Engineer: The target is a pyridoxamine 5'-phosphate oxidase family protein from the Terrabacteria group, possibly a single domain of it: MSQPVTADDVPARLEEYGMIAFLVTVGGDGSPKVVHVPVLWTAGSSATSPDGTSSQPAAGVFRCTPGGGTLRNLAQPGPVTLVFPPPEPGAYSMLIDGTGRVMDDESGTADLLEVSFRGGVLHRPAPAVPGDQARC

The starting design is a 71-residue minibinder: HLSEEERENRLARIVLRFIRENMEKPGLTEEEFLELFREHLAELNLSAEDREYAIRMFRQYARPWFRRQQQ

Structure prediction before any mutation:
Amino acid sequence: MSQPVTADDVPARLEEYGMIAFLVTVGGDGSPKVVHVPVLWTAGSSATSPDGTSSQPAAGVFRCTPGGGTLRNLAQPGPVTLVFPPPEPGAYSMLIDGTGRVMDDESGTADLLEVSFRGGVLHRPAPAVPGDQARC
Amino acid sequence: HLSEEERENRLARIVLRFIRENMEKPGLTEEEFLELFREHLAELNLSAEDREYAIRMFRQYARPWFRRQQQ
């Protein structure tokens, strides 16, 4: 069963789930790579323009510093997933989809990944408790 | 002048590196880690505004992490 997670939901969900996620990227050969990293979240804001028209603001971004293998999978920006495991037995996992982009520092070192939020869900496997609910 | 994104990236690198190097050390409380982080920031010659922003980023990570350790 799944419940949507919007960008506005993310701060409250991070209080509930914590700030450590499994980050999933896909290499050039199609192989997934999974690492476990701390993340930080910054909510998006509308860009202010002189005429008051809105730009297309990012809903928000996660930031993390994964290892070189993960960064190489994102030599060009691409899809990633963050998986926040259940905070306690029986709880939902939180799955966040985003676009990952590697950011160089001023010396040209690629060490930071920005993940622009695209969407999220809380996901739970079918109930395993006897007599609770029939499996689908 | 750094853009807001460049400022956020710089501060996030500082916070994430500190977390990676320090937060799994056993025996420290949230307030002890916060004090270590403040000492680290003092070495970096950041403006007061940037220090406050970095502290908010650090607390975003630390608060739920330490809450979970108490359970």
């Amino acid at each position: 069963m799944s419940q949507p997670v919007t960008a506005d939901d993310v701060p409250a969900r991070l209080e509930e789930y914590g700030m450590i996620a499994f980050l999933v990227t896909v290499g050039g050969d199609g192989s997934p790579k999974v690492v476990h990293v701390p993340v930080l979240w910054t909510a998006g804001s509308s860009a202010t323009s002189p005429d008051g028209t809105s730009s297309q603001p990012a809903a928000g971004v996660f930031r993390c510093t994964p290892g070189g293998g993960t960064l190489r999978n994102l030599a060009q920006p691409g899809p990633v997933t963050l998986v926040f495991p259940p905070p306690e037995p029986g709880a939902y996992s939180m799955l966040i989809d985003g676009t990952g982009r590697v950011m160089d520092d001023e010396s040209g070192t690629a060490d930071l990944l920005e993940v622009s939020f695209r969407g999220g869900v809380l996901h739970r496997p079918a109930p395993a408790v006897p007599g609770d609910q029939a499996r689908c | 002048h750094l853009s807001e994104e460049e400022r956020e990236n710089r501060l996030a690198r500082i916070v994430l590196r500190f977390i990676r190097e320090n937060m799994e050390k056993p025996g420290l409380t949230e307030e002890e880690f916060l004090e270590l982080f403040r000492e680290h920031l003092a070495e970096l010659n950041l403006s007061a505004e940037d220090r406050e922003y970095a502290i908010r980023m650090f607390r975003q990570y630390a608060r739920p992490w330490f809450r979970r350790q108490q359970q």

How does it sit?

Analyst: All structures and binding changes here come from computation, with nothing measured in the lab. The binder's first helix lies across the target's strands. Its Val15, Leu16 and Ile19 cover a hydrophobic patch around target Pro38 and Leu40, while its Glu8, Asn9, Arg13 and Arg17 make polar contacts at target Arg63 and Asp111. The third helix rests Tyr61 against target Met19, Ile20 and Pro38, and pairs Arg67 with target Glu15.

Engineer: For the first step, does phenylalanine in place of the binder's Asn9, with leucine in place of Arg68, improve affinity?

Analyst: No, predicted affinity drops sharply. Asn9 hydrogen-bonds to target Arg63 and touches Leu112, while Arg68 hydrogen-bonds to the backbone of target Glu16 and Tyr17. Neither new side chain can donate such bonds, and the variant has no reliable placement. This step cannot separate the two mutations.

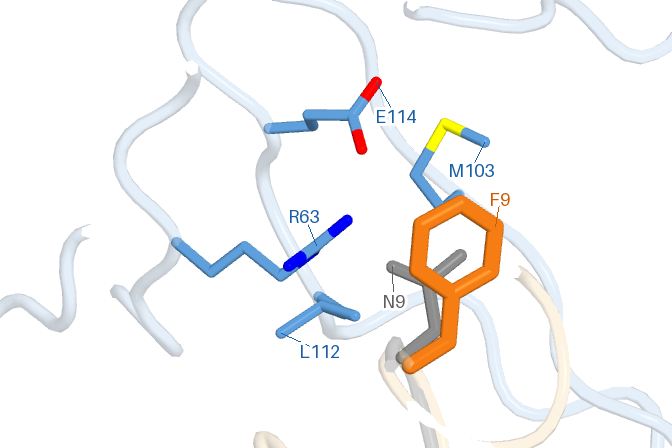
Phenylalanine in place of binder Asn9 near target Arg63, Leu112 and Glu114, with the old side chain gray, the new one orange and target residues blue. Dashes in these pictures mark polar contacts in a single prediction; the discussion ignores those that don't recur across predictions.

Engineer: Does glycine in place of Val15, plus histidine in place of the binder's Arg63, enhance affinity over the running best?

Analyst: No, it is computed to be greatly diminished. Val15 sits against target Leu40, which glycine hardly reaches, and binder Leu16 loses target Pro38. Position 63 only grazes target Glu15 either way. Lost hydrophobic cover and glycine's poor helix propensity are plausible causes, though histidine may contribute.

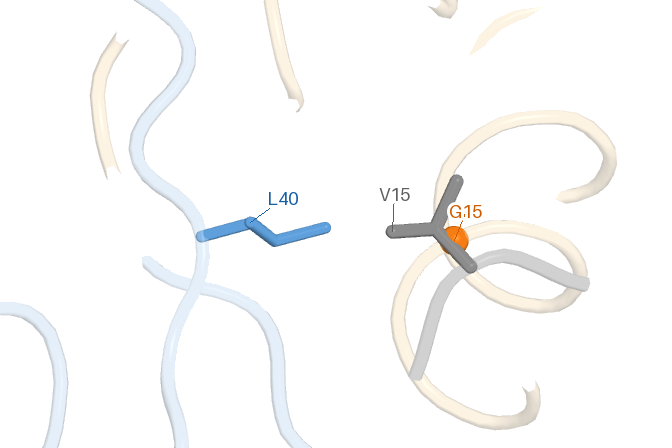
Glycine in place of binder Val15, beside target Leu40.

Engineer: Say what phenylalanine in place of Trp65 does to the interaction.

Analyst: Nothing notable; the predicted interaction holds. Phenylalanine settles against target Ile20, which tryptophan only brushes, while binder Glu5 stops resting on target Glu114. Either aromatic seems acceptable, and the starting design remains the running best.

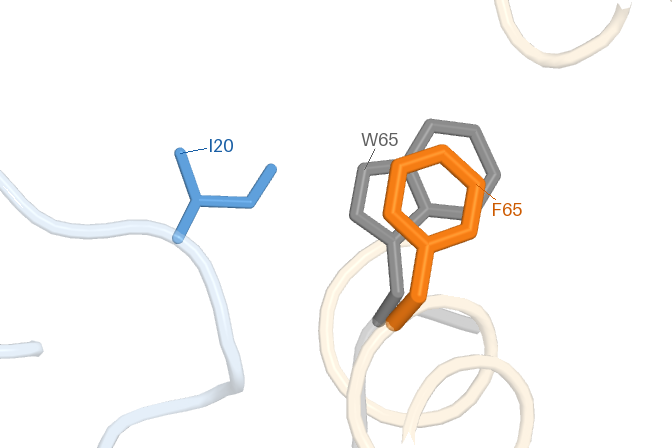
Phenylalanine in place of binder Trp65, beside target Ile20.

Engineer: Can you tell me whether asparagine in place of Gln60 improves affinity?

Analyst: Yes, predicted affinity improves. Gln60 lies against target Met19 and Trp41 and hydrogen-bonds to the Trp41 backbone. The shorter asparagine keeps only a faint touch on Met19, so the contacts don't explain the gain. Asn60 is carried forward in the new running best.

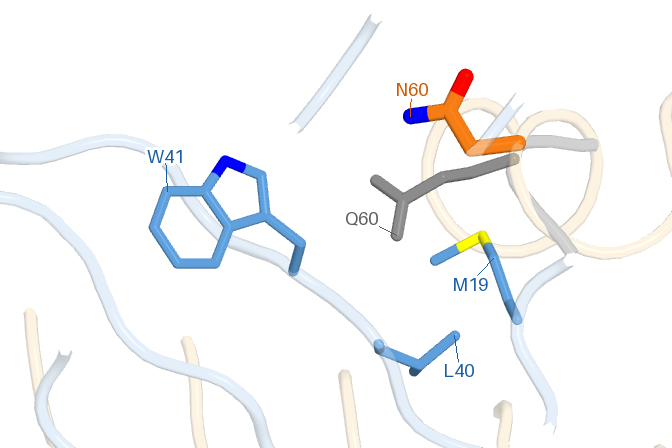
Asparagine in place of binder Gln60, near target Met19, Leu40 and Trp41.

Engineer: Does the variant with glutamine in place of Glu5 show enhanced affinity?

Analyst: No, it is predicted to be much diminished. Glu5, early in the first helix, sits near the like-charged target Glu114, and glutamine turns that into a hydrogen bond. That looks favorable locally and leaves the loss unexplained. Glu5 stays.

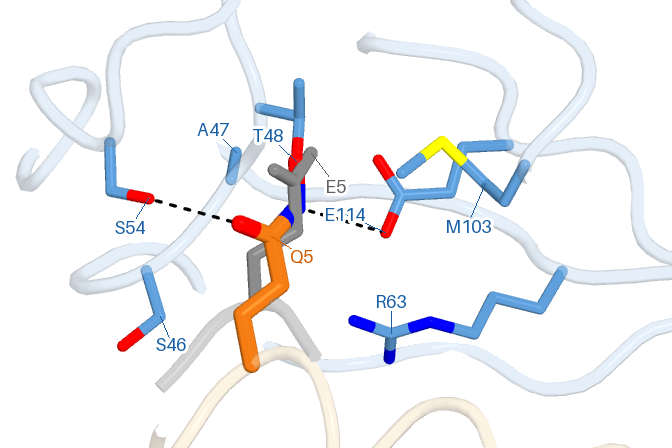
Glutamine in place of binder Glu5, with target residues including Arg63, Met103 and Glu114.

Engineer: What does glutamine in place of Ile19 do to the interaction?

Analyst: It loosens the modelled interaction considerably. Ile19 leans on target Pro38, whereas glutamine finds no lasting contact, and binder Tyr61 comes off target Ile20. A polar amide probably suits this hydrophobic patch poorly.

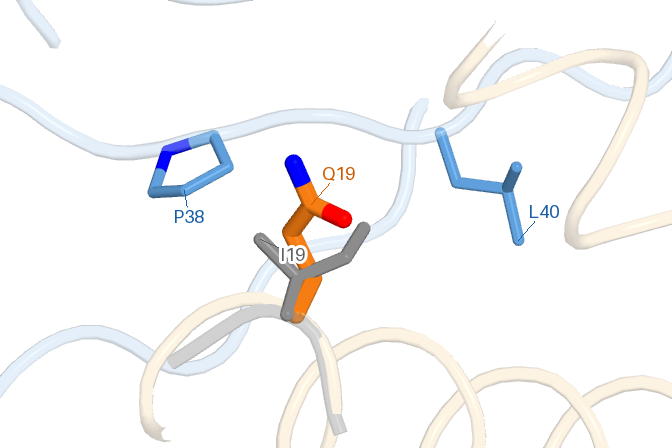
Glutamine in place of binder Ile19, near target Pro38 and Leu40.

Engineer: Does phenylalanine in place of Asn9, on its own, improve affinity?

Analyst: No, predicted affinity falls steeply. With Asn9's hydrogen bond to target Arg63 removed, there is again no dependable binding position. This mutation is damaging without help from Leu68, perhaps because a bulky ring fits badly where a small amide sits between target Arg63 and Leu112.

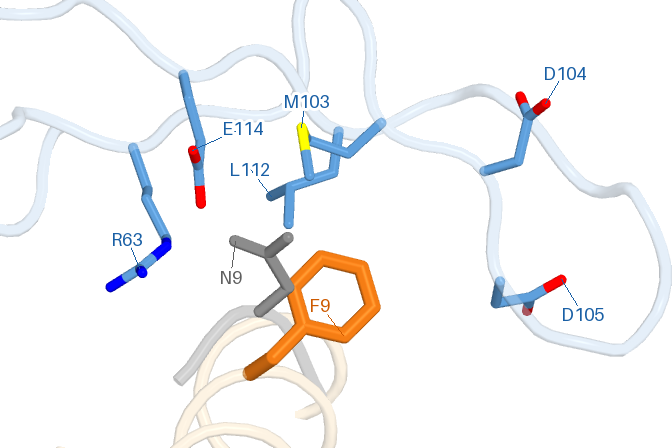
Phenylalanine in place of binder Asn9, with target residues including Arg63, Asp105 and Leu112.

Engineer: Is affinity enhanced with phenylalanine in place of Arg13?

Analyst: No, it is expected to be far weaker. Arg13 forms a salt bridge with target Asp111, hydrogen-bonds to the Met103 backbone, and lies along Asp105 and Leu112. Phenylalanine offers neither charge nor a hydrogen-bond donor, and the binder's placement becomes uncertain.

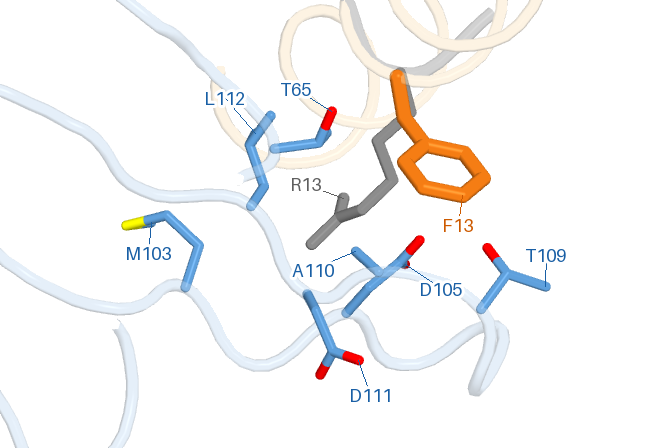
Phenylalanine in place of binder Arg13, with target residues including Met103, Asp105, Asp111 and Leu112.

Engineer: And what does leucine in place of Arg13 do?

Analyst: It loosens the predicted interaction greatly. Leucine does nestle against target Thr109 and Leu112, but the salt bridge and backbone hydrogen bond are gone. Taken together, the two substitutions suggest that this acidic loop needs arginine's polar tip, and that hydrophobic contact cannot replace it.

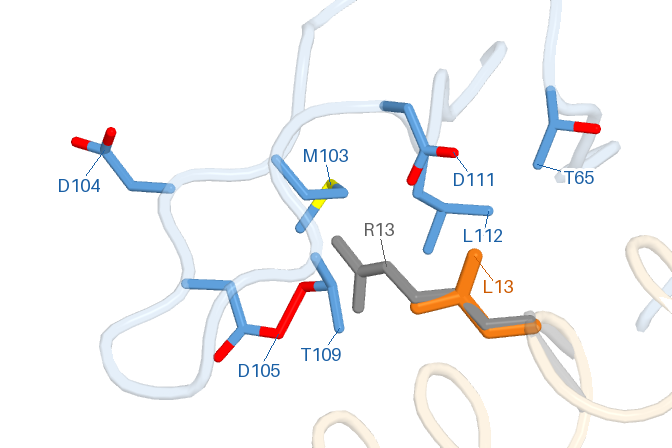
Leucine in place of binder Arg13, with target residues including Thr109, Asp111 and Leu112.

Engineer: Does phenylalanine in place of Tyr53, with proline in place of Arg67, improve affinity?

Analyst: No, computed affinity drops a long way. Tyr53 only skims target Thr42, and phenylalanine makes no stable contact. Proline gives up Arg67's salt bridge to target Glu15 and may disturb the third helix, although binder Trp65 now meets target Ile20. Position 67 is the likelier cause, but it is not isolated here.

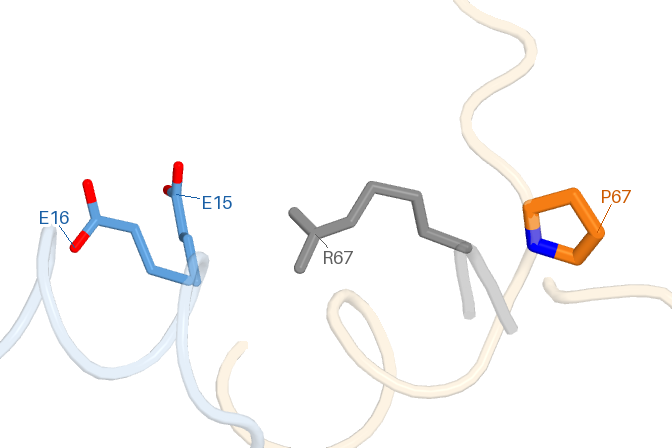
Proline in place of binder Arg67, near target Glu15 and Glu16.

Engineer: Does threonine in place of Glu8, plus tyrosine in place of Leu16, enhance affinity over the running best?

Analyst: No, the prediction is much diminished, with no trustworthy arrangement of the complex. Glu8 forms a salt bridge with target Arg63, and Leu16 fits among target Pro38, Leu40, Cys64 and Thr65. Losing the charge could be responsible, as could crowding that site with a large ring.

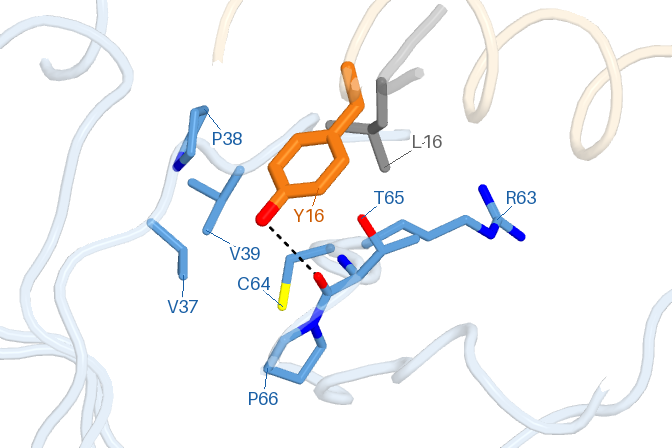
Tyrosine in place of binder Leu16, with target residues including Pro38, Arg63, Cys64 and Thr65.

Engineer: Say what threonine in place of Leu16 and phenylalanine in place of Tyr61 do together.

Analyst: They loosen the predicted interaction. Threonine keeps target Leu40, Cys64 and Thr65 and adds a hydrogen bond to Thr65, but loses Pro38. Binder Arg20 gains contact with that proline and threonine on the target. Phenylalanine retains Tyr61's partners, so less complete filling at position 16 may be the cost, though the missing tyrosine hydroxyl could also matter.

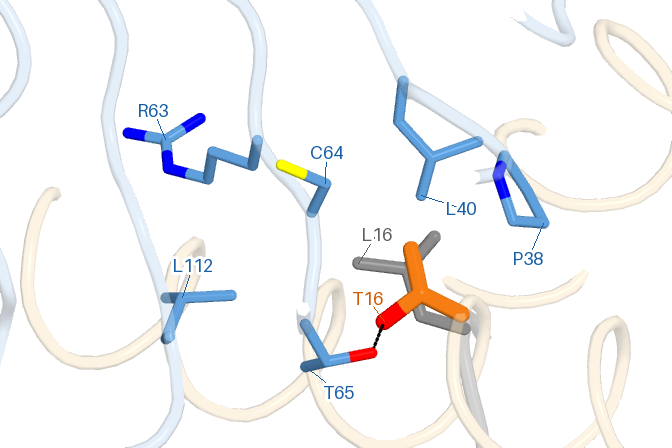
Threonine in place of binder Leu16, with target residues including Pro38, Leu40, Cys64 and Thr65.

Engineer: Can you tell me whether glutamate in place of Ile19 improves affinity?

Analyst: No, modelled affinity drops heavily. Glutamate still reaches target Pro38, but binder Tyr61 loses target Ile20, just as with glutamine. Touching the proline is apparently not enough. Both results suggest that position 19 needs a hydrophobic side chain, which may also support the packing of the third helix.

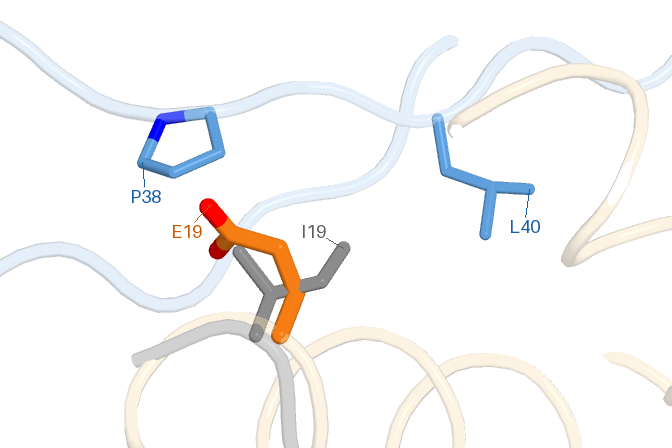
Glutamate in place of binder Ile19, near target Pro38 and Leu40.

Engineer: Is affinity enhanced by proline in place of Glu5 together with phenylalanine in place of Met57?

Analyst: No, it is predicted to be greatly diminished. Proline removes the like-charge pairing with target Glu114 and just grazes target Arg63. Phenylalanine keeps Met57's contact with target Leu40 and adds Thr42, but binder Tyr61 leaves target Met19, Ile20 and Pro38 for Thr42. The third helix seems to shift off its patch, and either mutation could contribute.

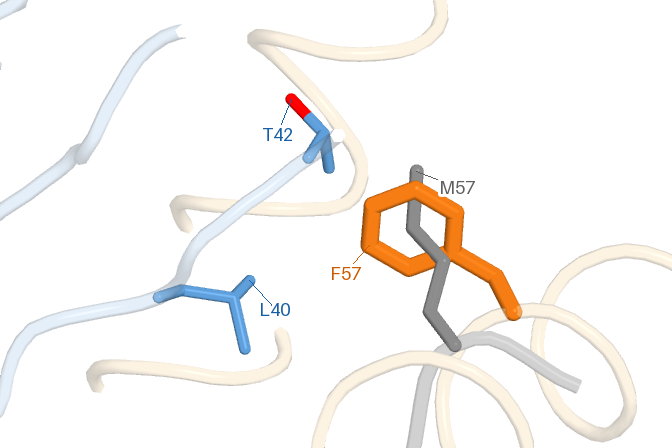
Phenylalanine in place of binder Met57, near target Leu40 and Thr42, with the old binder overlaid on the new pose.

Engineer: What do isoleucine in place of Met57 and lysine in place of Arg68 do to the interaction?

Analyst: They loosen it markedly in the prediction. Isoleucine still meets target Leu40, and lysine rests on target Tyr17, which Arg68 only brushes in the running best. Binder Leu16 gains target Val39, and Arg20 bonds to the target's Thr65 backbone. However, binder Tyr61 loses target Pro38, which may outweigh those gains. Neither mutation can be singled out.

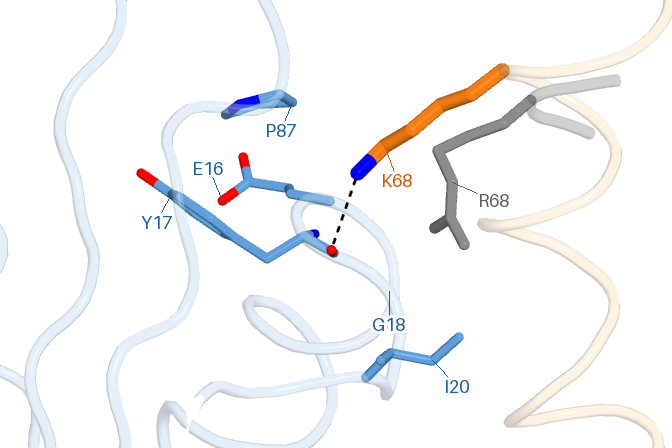
Lysine in place of binder Arg68, with target residues including Glu16, Tyr17 and Gly18.

Engineer: Does methionine in place of Arg67 improve affinity?

Analyst: No, predicted affinity drops sharply. Methionine cannot keep the salt bridge to target Glu15 and finds no consistent partner. Binder Arg63 loses its own salt bridge to that glutamate, and Pro64 loses contact too, although Trp65 gains target Ile20. Since methionine suits helices, the missing positive charge is the likely problem, which also fits the proline result.

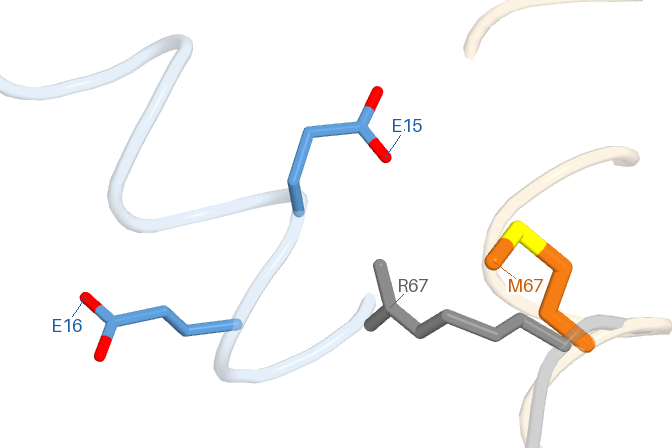
Methionine in place of binder Arg67, near target Glu15 and Glu16.

Engineer: Does tryptophan in place of Tyr61, with isoleucine in place of Pro64, enhance affinity over the running best?

Analyst: Yes, predicted affinity is enhanced. Tryptophan keeps target Met19, Ile20 and Pro38, extends to Leu40, and hydrogen-bonds to the Met19 backbone. Isoleucine keeps Pro64's contacts with target Glu15 and Gly18 and adds Met19. Binder Met57 lets go of target Leu40, while Leu16 gains target Val39 and Arg20 bonds to the target's Thr65 backbone. Fuller hydrophobic cover and a more regular helix may both help, but the credit belongs to the pair, and both are kept.

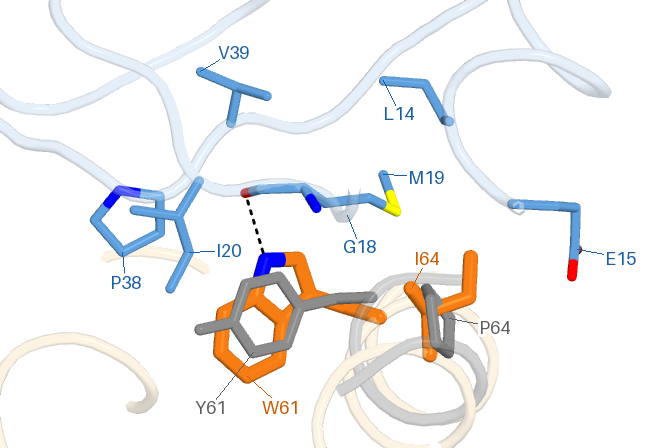
Tryptophan in place of binder Tyr61 and isoleucine in place of Pro64, with target residues including Glu15, Gly18, Met19, Ile20 and Pro38.

Engineer: Which design is best overall?

Analyst: The one carrying Asn60, Trp61 and Ile64. It is predicted to bind far better than the start, with a confidently modelled interface. Its sequence is: HLSEEERENRLARIVLRFIRENMEKPGLTEEEFLELFREHLAELNLSAEDREYAIRMFRNWARIWFRRQQQ

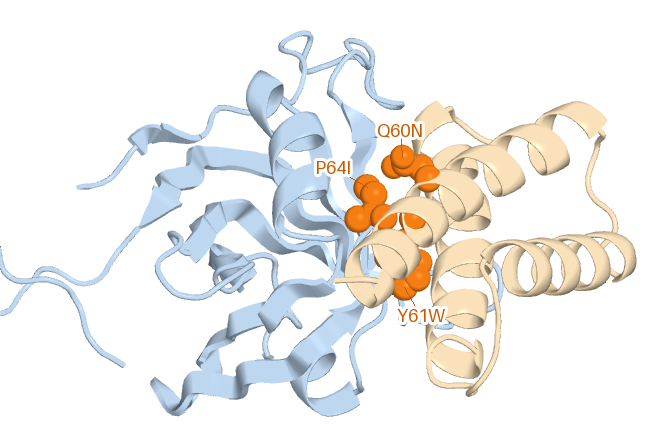
The whole final complex, with the target pale blue, the binder pale orange and side chains that differ from the start as orange spheres.

Engineer: So what does this target want from a binder?

Analyst: The predictions favor a hydrophobic center flanked by matched polar groups. On the binder's first helix, that means aliphatic Val15, Leu16 and Ile19 over target Pro38 and Leu40. On the third, it means a large aromatic at 61, best as tryptophan paired with Ile64, covering target Met19 and its neighbors.

Around that center, they favor binder Arg13 at target Asp111 and the Met103 backbone, Arg67 at target Glu15, and a small polar Asn9 at target Arg63, with Glu8 retained beside it. Binder Glu5 and Asn60 are preferred for reasons the contacts don't reveal, while position 65 accepts tryptophan or phenylalanine.

They argue against hydrophobic replacements at binder positions 9, 13 and 67, polar ones at 19, and changes that pull position 61 off its patch. An added contact or hydrogen bond alone is no assurance of better predicted binding.